How does an antibody grip a helical surface where greasy patches border a tight cluster of opposite charges? It must cover the former without stranding the latter, since a charge buried without a partner is costly. That is the problem posed by this site on TnpV, a protein from Eubacteriales. Every structure and outcome here is computed, and no affinity has been measured.

Target: MRLSYGYRPLRRDYLREYKPGLWMVLVNSGKLADHLKGIERMAEQRVDTLLPQLMKAAGVTEELKARDQMAWVGLVNYCWARADEIILADLVYA

Starting antibody Fv: VH: QVQLVQSGPEVKKPGASVKVSCKASGYTFGVHSISWVRQAPGQGLEWLGWIHPNTGITNYAQKFQGRVTMTTDTSTSTASMELRSLRSDDTAVYYCARGNFIIRDGDISELSDYLDPWGQGTLVTVSS VL: DIQMTQSPVSLSASVGDRVTITCRASQSIGKALNWYQQKPGRAPKLLIYYADILHTGGPSRFSGRGSETEFSLTISSLQPEDFATYYCQQSYGYLSTFGQGTKLEIK

Co-folded model of the target and the binder:
């Protein structure tokens, strides 16, 4: 299951607030929508790569799910939150 | 500079609820989690849980499951913690603190976090 | 939950002494261990993170060591401003816990 964090609106708002030069170039050239879609695609691809690595590091296993489902859910959610933090820092708010 | 500024002191009766707020500034609010930690008079630090602002994901310490709710409002860069069904032993200073996820040289084989900075603390007094 | 046990509970030492405070985890936490300093009436302050990395601007007399279950904080030459309570914190996984604290008193 894939969670959407709405990376396009976050990138758009970030550019408008903190990168006004790039914002104006993209708006004036008509390339803003393509840029936002590109960032979203890269973010989703990076999450697909990061999430398995984070889950391995956190000890998310089928054995844990069977033994303690609430801890398993907590760890999975934790890994999603950490992936999102990485994506925001490295791509969306870069 | 990164700052967390908390709401003022609260006095409550047993059975009531309290909501403490924490306004962040000086960084992009969604990039960092917020943890809540309390300290009863003369006692040590006790972690209550954390929230990740962009996703709304929370993890609470088992002791507080069912009594605590953590929320964020990204438009105001504010985190809030509500503790319900207060007892006298909930009297404490409540801190918010910014989480900092650690990745060493691109290696995510071990997950860790640290808390920096901390808010100034909010005294919550529960008395009959 | 992962229990963190600090020792000693309190400690008295003289200016210039070398002081070591220990923290033990009930299970392996790798290097996911932080140290905080708290002075009376103030919020805790990050001192060391990831077992052995000194926080930017922290005094070089502070160092951390350890991994897995055994950790220590060392002050190489105690100064009067080091009077405080020190806490370790494990940040392994999705739940965190603090040690009970070590109160350092200057003779």
């Amino acid at each position: 299951m894939r969670l959407s964090y709405g990376y396009r609106p976050l990138r758009r708002d970030y550019l408008r607030e903190y990168k006004p030069g790039l914002w104006m170039v993209l708006v004036n050239s008509g390339k803003l929508a393509d840029h936002l879609k590109g960032i979203e695609r890269m973010a989703e691809q990076r999450v697909d790569t990061l999430l398995p690595q984070l889950m391995k590091a956190a000890g998310v296993t089928e054995e844990l799910k069977a033994r303690d489902q609430m801890a398993w859910v907590g760890l999975v959610n934790y890994c999603w939150a950490r992936a999102d933090e990485i994506i925001l820092a490295d791509l969306v708010y870069a | 500079q990164v700052q967390l500024v908390q709401s003022g002191p609260e006095v409550k009766k047993p059975g009531a609820s309290v909501k403490v707020s924490c306004k962040a500034s000086g960084y992009t609010f969604g990039v960092h989690s917020i943890s809540w930690v309390r300290q009863a008079p003369g006692q040590g630090l006790e972690w209550l849980g954390w929230i990740h602002p962009n996703t709304g994901i929370t993890n609470y310490a088992q002791k507080f499951q069912g009594r605590v709710t953590m929320t964020t409002d990204t438009s105001t860069s504010t985190a809030s913690m509500e503790l319900r069904s207060l007892r006298s032993d909930d009297t404490a200073v409540y801190y918010c603190a910014r989480g900092n996820f650690i990745i060493r040289d691109g290696d995510i084989s071990e997950l860790s976090d640290y808390l920096d900075p901390w808010g100034q603390g909010t005294l919550v007094t529960v008395s009959s | 939950d992962i229990q963190m046990t600090q020792s000693p509970v309190s400690l008295s030492a003289s200016v210039g002494d070398r002081v070591t405070i220990t923290c033990r985890a009930s299970q392996s936490i790798g290097k996911a261990l932080n140290w905080y300093q708290q002075k009376p009436g103030r919020a805790p302050k990050l001192l060391i993170y990831y077992a052995d990395i000194l926080h930017t601007g922290g005094p070089s007399r502070f160092s951390g060591r350890g991994s897995e279950t055994e950790f220590s904080l060392t002050i190489s030459s105690l100064q009067p401003e080091d009077f405080a309570t020190y806490y370790c914190q494990q940040s392994y996984g999705y739940l965190s816990t603090f040690g009970q604290g070590t109160k350092l008193e200057i003779k």

Numbering is sequential along each chain. Binder residues carry VH or VL, and all others belong to the target. Each candidate is built on the incumbent, the best design so far, and compared with it.

## Candidate 1

What do VH Thr55Ser and VH Phe101Arg do together?

Prediction: The pair is neutral, and the incumbent stays. In CDR-H3, arginine keeps the ring's contacts with Arg82 and Ile86 and adds a salt bridge to Glu85. In CDR-H2, serine loses Tyr5 and only grazes Asp84. Gain and loss may cancel.

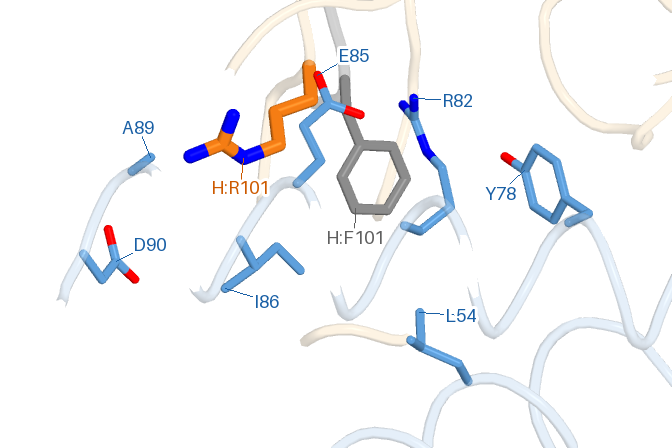
VH Phe101Arg near Arg82, Glu85 and Ile86, with the old side chain gray, the new one orange and target residues blue. These views use one predicted model apiece and draw its polar contacts as dashes; only those that persist from model to model count as bonds in the text.

## Candidate 2

How about VH Ser33Asp with VH Asn54Met?

Prediction: Computed binding goes down sharply. The CDR-H1 aspartate forms a salt bridge with Arg82 but also sits near the like charge of Glu85. Methionine reaches Tyr5 and Leu10, giving up asparagine's hydrogen bond to Asp84. Both acids plausibly end up worse accommodated.

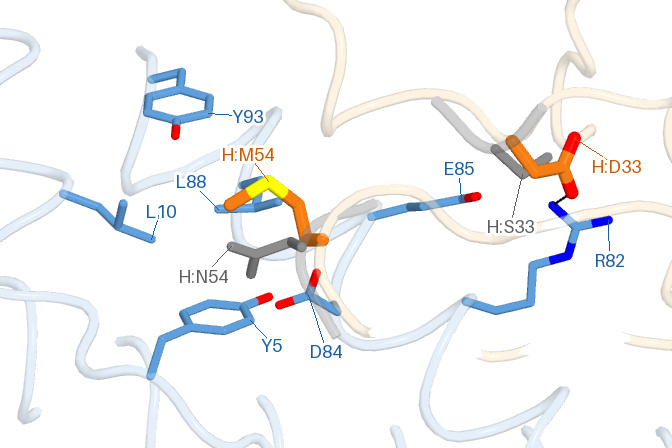
VH Ser33Asp and VH Asn54Met with Arg82, Asp84, Glu85 and Leu10.

## Candidate 3

What follows from VH Ile108Met and VL Tyr94Phe?

Prediction: They are strongly disfavored by the calculation. Methionine trades Leu54 for Leu50. In CDR-L3, phenylalanine keeps Leu75 and Tyr78 but loses Ala71 and Gly74. Conservative swaps can evidently loosen packing, though neither can be blamed alone.

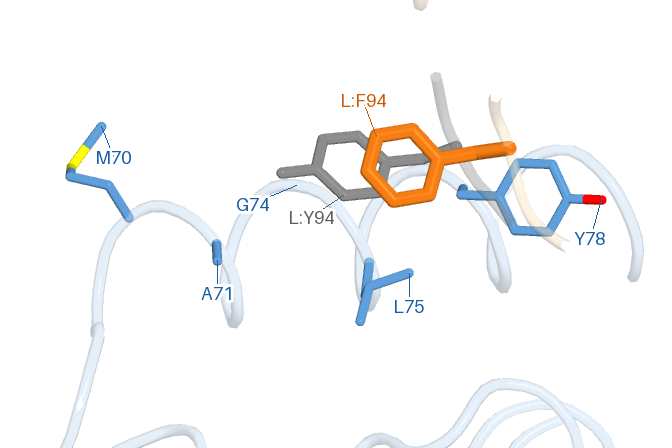
VL Tyr94Phe beside Ala71, Gly74, Leu75 and Tyr78.

## Candidate 4

What happens with VH His52Asn and VH Gly99Asn?

Prediction: They boost binding, and both carry forward in a new incumbent. VH Asn52 keeps histidine's hydrogen bonds to Asp84 and the Ala81 backbone and adds one to Glu85. VH Asn99 only brushes Arg82, but VH Ser33 gains side-chain bonds to Arg82 and Glu85. The charged cluster appears better satisfied.

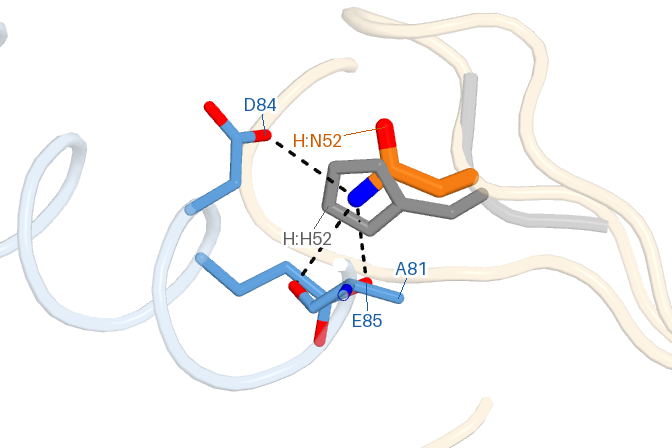
VH His52Asn with Ala81, Asp84 and Glu85.

## Candidate 5

How does CDR-H1 take VH His32Lys and VH Ser33Leu?

Prediction: The combination is deleterious. Lysine turns a marginal contact with Glu85 into a salt bridge. Leucine rests against Ala81 and Arg82, but serine's hydrogen bonds vanish, and VH Asn52 loses Ala81. One new ion pair apparently cannot replace that network.

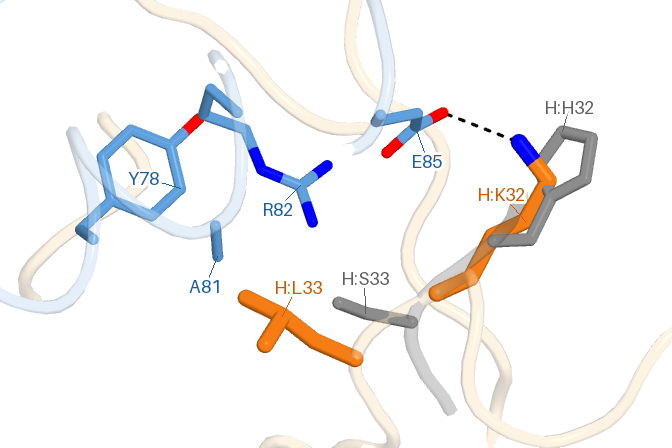
VH His32Lys and VH Ser33Leu near Ala81, Arg82 and Glu85.

## Candidate 6

And VH Ile108Leu with VL Gly93Val?

Prediction: Computed binding is essentially unchanged, so neither is kept. Leucine retains only Gln53, losing Leu50 and Leu54. Valine settles against Ala58, Leu75 and Tyr78, where glycine made little contact. Packing gained in one loop may offset packing lost in another.

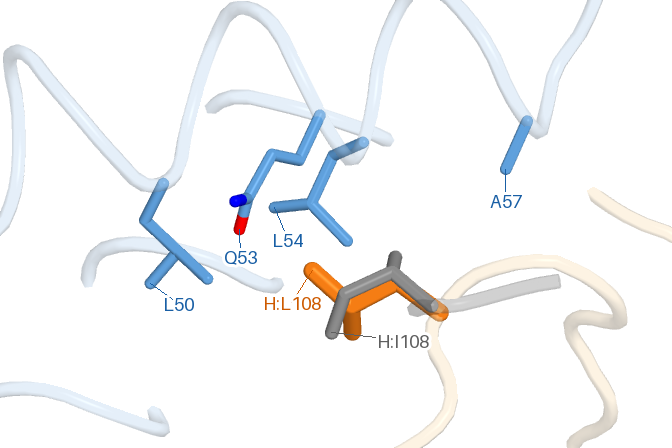
VH Ile108Leu beside Leu50, Gln53 and Leu54.

## Candidate 7

What comes of VH Gly30Asn and VH Glu110Arg?

Prediction: The pair is beneficial and joins the incumbent. Where glycine merely skimmed Glu85 and Leu88, asparagine lies against Tyr93 and hydrogen-bonds to it. VH position 110 makes no steady contact before or after, so contacts cannot explain any contribution from its charge reversal.

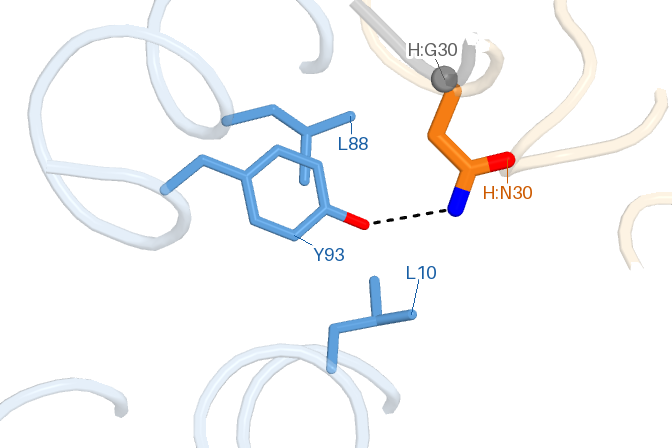
VH Gly30Asn with Leu10, Leu88 and Tyr93.

## Candidate 8

Where do VH Ile103Phe and VH Asp113Ala lead?

Prediction: They greatly diminish binding. Alanine forfeits aspartate's salt bridge to Arg82 and hydrogen bond to Tyr78. Phenylalanine loses what was only a faint contact with Ile86. Depriving Arg82 of its counter-charge seems the likelier cost.

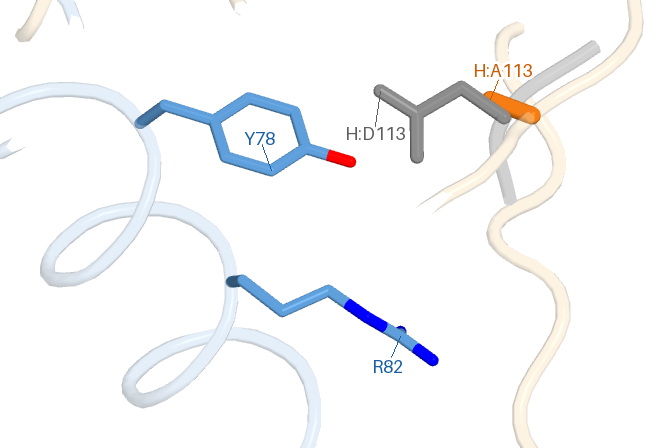
VH Asp113Ala opposite Tyr78 and Arg82.

## Candidate 9

What is the effect of VH Ser33Phe and VH Asn54Tyr?

Prediction: They are strongly deleterious. The complex cannot be modelled reliably, so the new contacts are unknown. The original small side chains bonded to Arg82, Asp84 and Glu85, and two rings may simply not fit there.

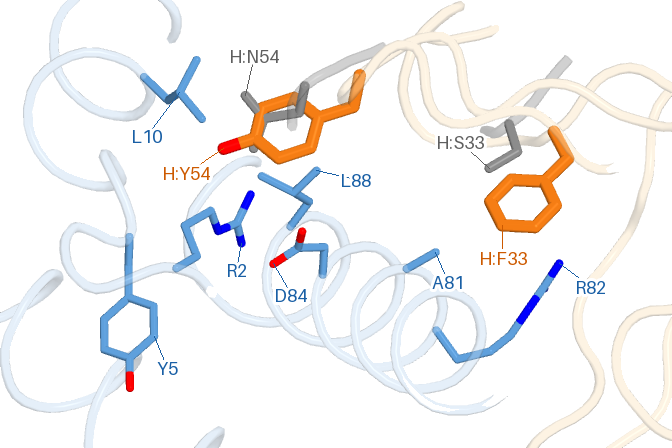
VH Ser33Phe and VH Asn54Tyr with Ala81, Arg82, Asp84 and Leu88.

## Candidate 10

What about VH Ser33Thr with VL Gly30Asn?

Prediction: Computed binding goes down steeply. Threonine keeps serine's bonds to Glu85 but loses Arg82, and VH Asn52 lets go of Glu85. The CDR-L1 position has no steady contact either way. Even one extra methyl may disturb the network, though it is not tested alone.

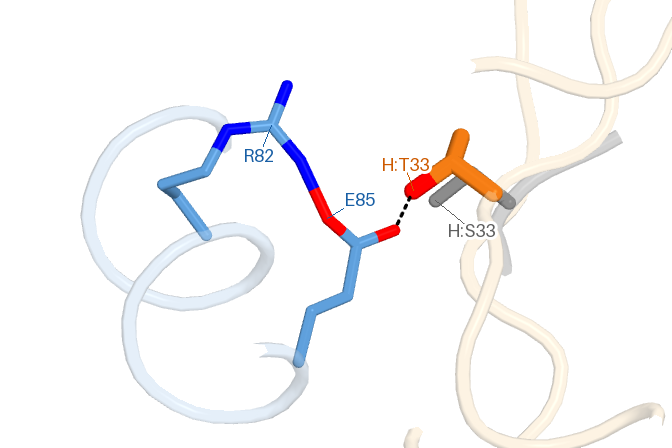
VH Ser33Thr beside Arg82 and Glu85.

## Candidate 11

How do VH His32Arg and VH Asn59Tyr fare?

Prediction: The calculation disfavors them heavily. Arginine, like histidine, only grazes Glu85. Tyrosine still touches Gly74 but lacks asparagine's hydrogen bonds to that residue's backbone and to Asn77. VH Ser33 and VH Asn52 each lose a bond too, suggesting that the disturbance spreads.

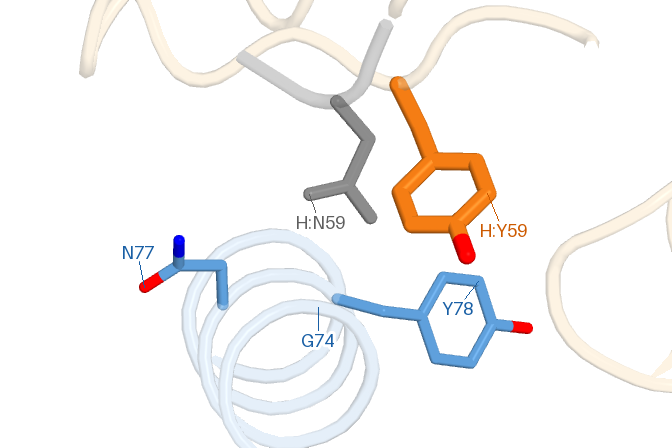
VH Asn59Tyr near Gly74, Asn77 and Tyr78.

## Candidate 12

What if VH Phe101Leu accompanies VH Asp113Ala?

Prediction: Binding is greatly diminished. Leucine keeps Arg82 and Ile86 but no longer covers Glu85, while alanine again abandons Tyr78 and Arg82. Two large losses with different partner mutations point toward the missing aspartate.

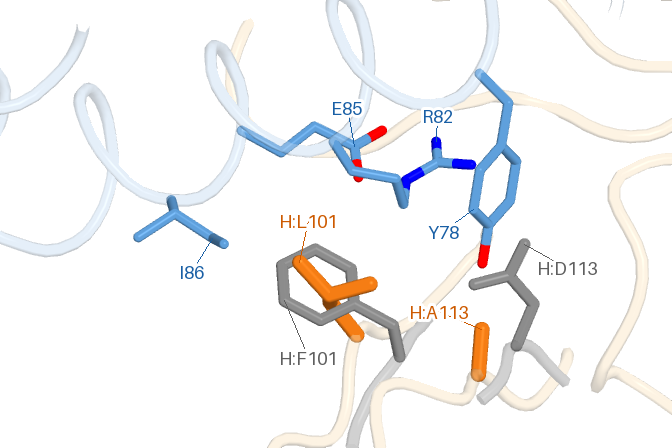
VH Phe101Leu and VH Asp113Ala with Tyr78, Arg82, Glu85 and Ile86.

## Candidate 13

What results from VH Asn30Leu and VH Asn52His?

Prediction: Computed binding goes down. Leucine touches Leu10 and Tyr93 but cannot hydrogen-bond through its side chain. The restored histidine leans on Glu85 without bonding to it, and VH Ser33 loses Arg82. Added packing seems a poor exchange for these polar links.

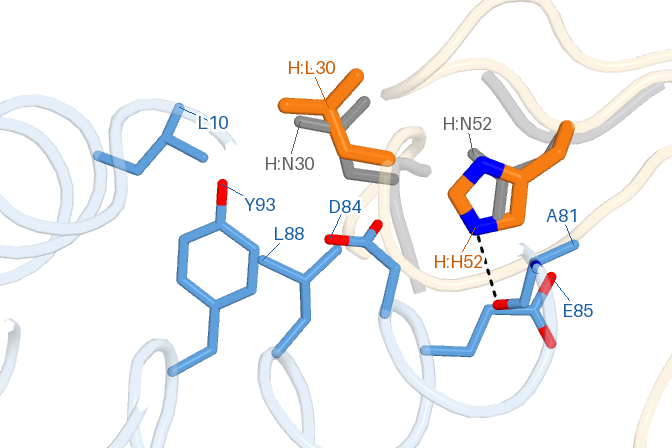
VH Asn30Leu and VH Asn52His with Leu10, Asp84, Glu85 and Tyr93.

## Candidate 14

How does CDR-H3 respond to VH Phe101Leu and VH Leu111Pro?

Prediction: The pair is markedly deleterious. VH Leu101 again loses Glu85, and proline trades Tyr78 for Leu54. VH Ser33, VH Asn52 and VH Asn59 each shed a hydrogen bond, perhaps because proline's constrained backbone reshapes the loop and shifts the fit.

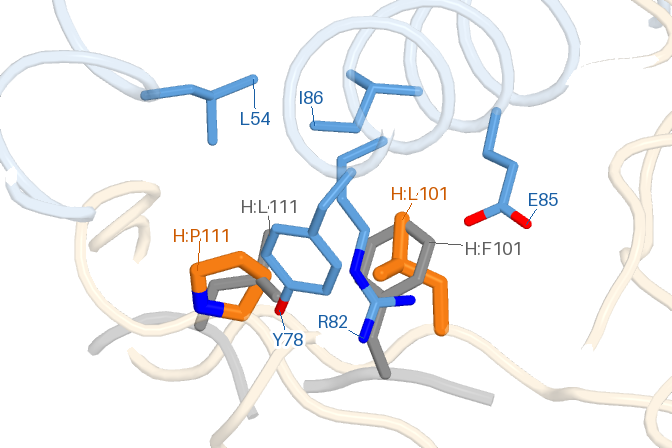
VH Phe101Leu and VH Leu111Pro near Leu54, Tyr78, Arg82 and Glu85.

## Candidate 15

What do VH Asn99Gly and VH Asn100Lys bring?

Prediction: They are disfavored. The old residues had little or no target contact, and the new ones only skim Glu85. Yet VH Asn30, VH Ser33 and VH Asn52 lose bonds to Tyr93, Arg82 and Glu85, respectively. This stretch of CDR-H3 may support the interface indirectly.

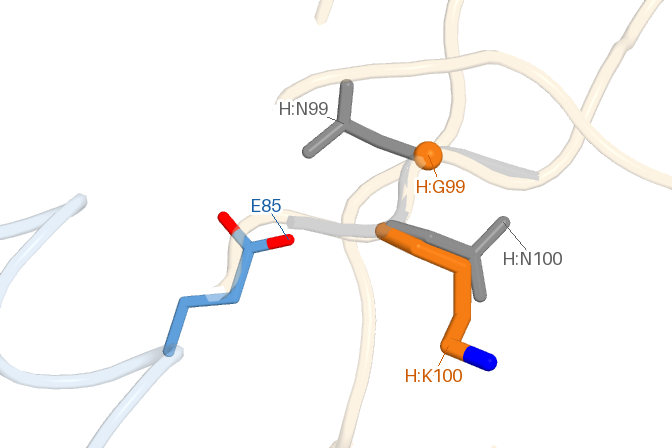
VH Asn99Gly and VH Asn100Lys near Glu85, with the old binder laid onto the new pose.

## Candidate 16

And VH Phe101Met with VH Asp113Arg?

Prediction: Computed binding goes down drastically, and no dependable arrangement of the complex emerges. A flexible chain replaces the ring that covered Arg82, Glu85 and Ile86, and a positive charge replaces Arg82's salt-bridge partner. Repulsion is a plausible cause.

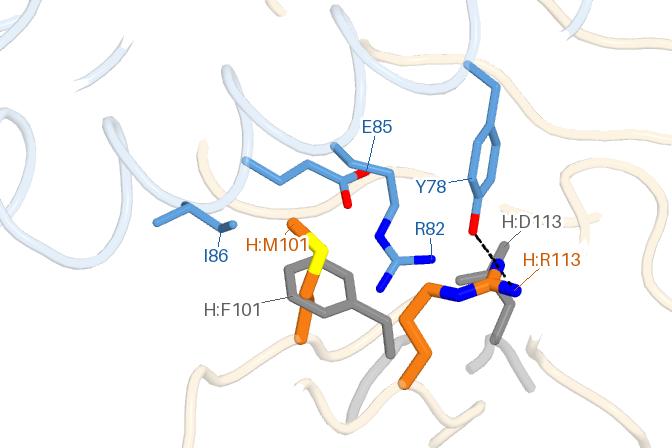
VH Phe101Met and VH Asp113Arg with Tyr78, Arg82, Glu85 and Ile86.

## What this target wants

The best design is candidate 7, carrying VH Gly30Asn, His52Asn, Gly99Asn and Glu110Arg. It is predicted to bind far better than the start, with a confidently modelled interface.

Final design: VH: QVQLVQSGPEVKKPGASVKVSCKASGYTFNVHSISWVRQAPGQGLEWLGWINPNTGITNYAQKFQGRVTMTTDTSTSTASMELRSLRSDDTAVYYCARNNFIIRDGDISRLSDYLDPWGQGTLVTVSS VL: DIQMTQSPVSLSASVGDRVTITCRASQSIGKALNWYQQKPGRAPKLLIYYADILHTGGPSRFSGRGSETEFSLTISSLQPEDFATYYCQQSYGYLSTFGQGTKLEIK

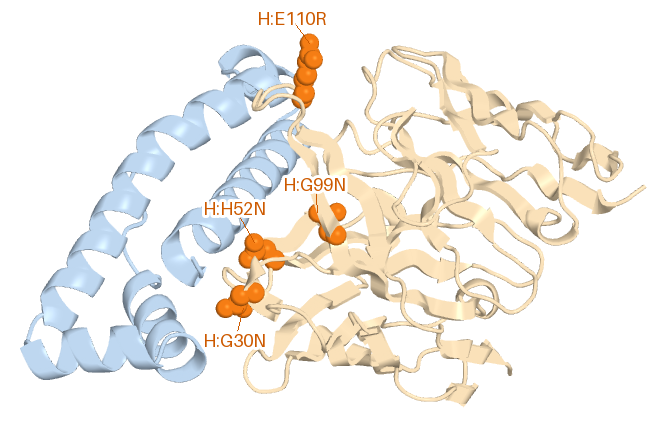
The final complex, with the target pale blue, the binder pale orange and side chains that differ from the start as orange spheres.

Because mutations come in pairs, individual roles remain inferences. The predictions favor compact hydrogen-bonding side chains around Arg82, Asp84 and Glu85: serine at VH 33 and asparagine at VH 52 and 54, with VH Asn99 as possible support. They favor aspartate at VH 113 for Arg82 and Tyr78, and asparagines at VH 30 and 59 for Tyr93 and Asn77.

Around this polar core, VH Trp50 and VH Leu111 cover Tyr78, VH Ile108 meets Leu50 and Leu54, and VL Tyr94 spans Ala71, Gly74 and Leu75. VH 101 seems to suit phenylalanine, or possibly arginine, either of which reaches Glu85 as well as Ile86.

The predictions argue against enlarging VH Ser33, removing or reversing the charge of VH Asp113, putting proline at VH 111, and trading the central hydrogen bonds for hydrophobic bulk.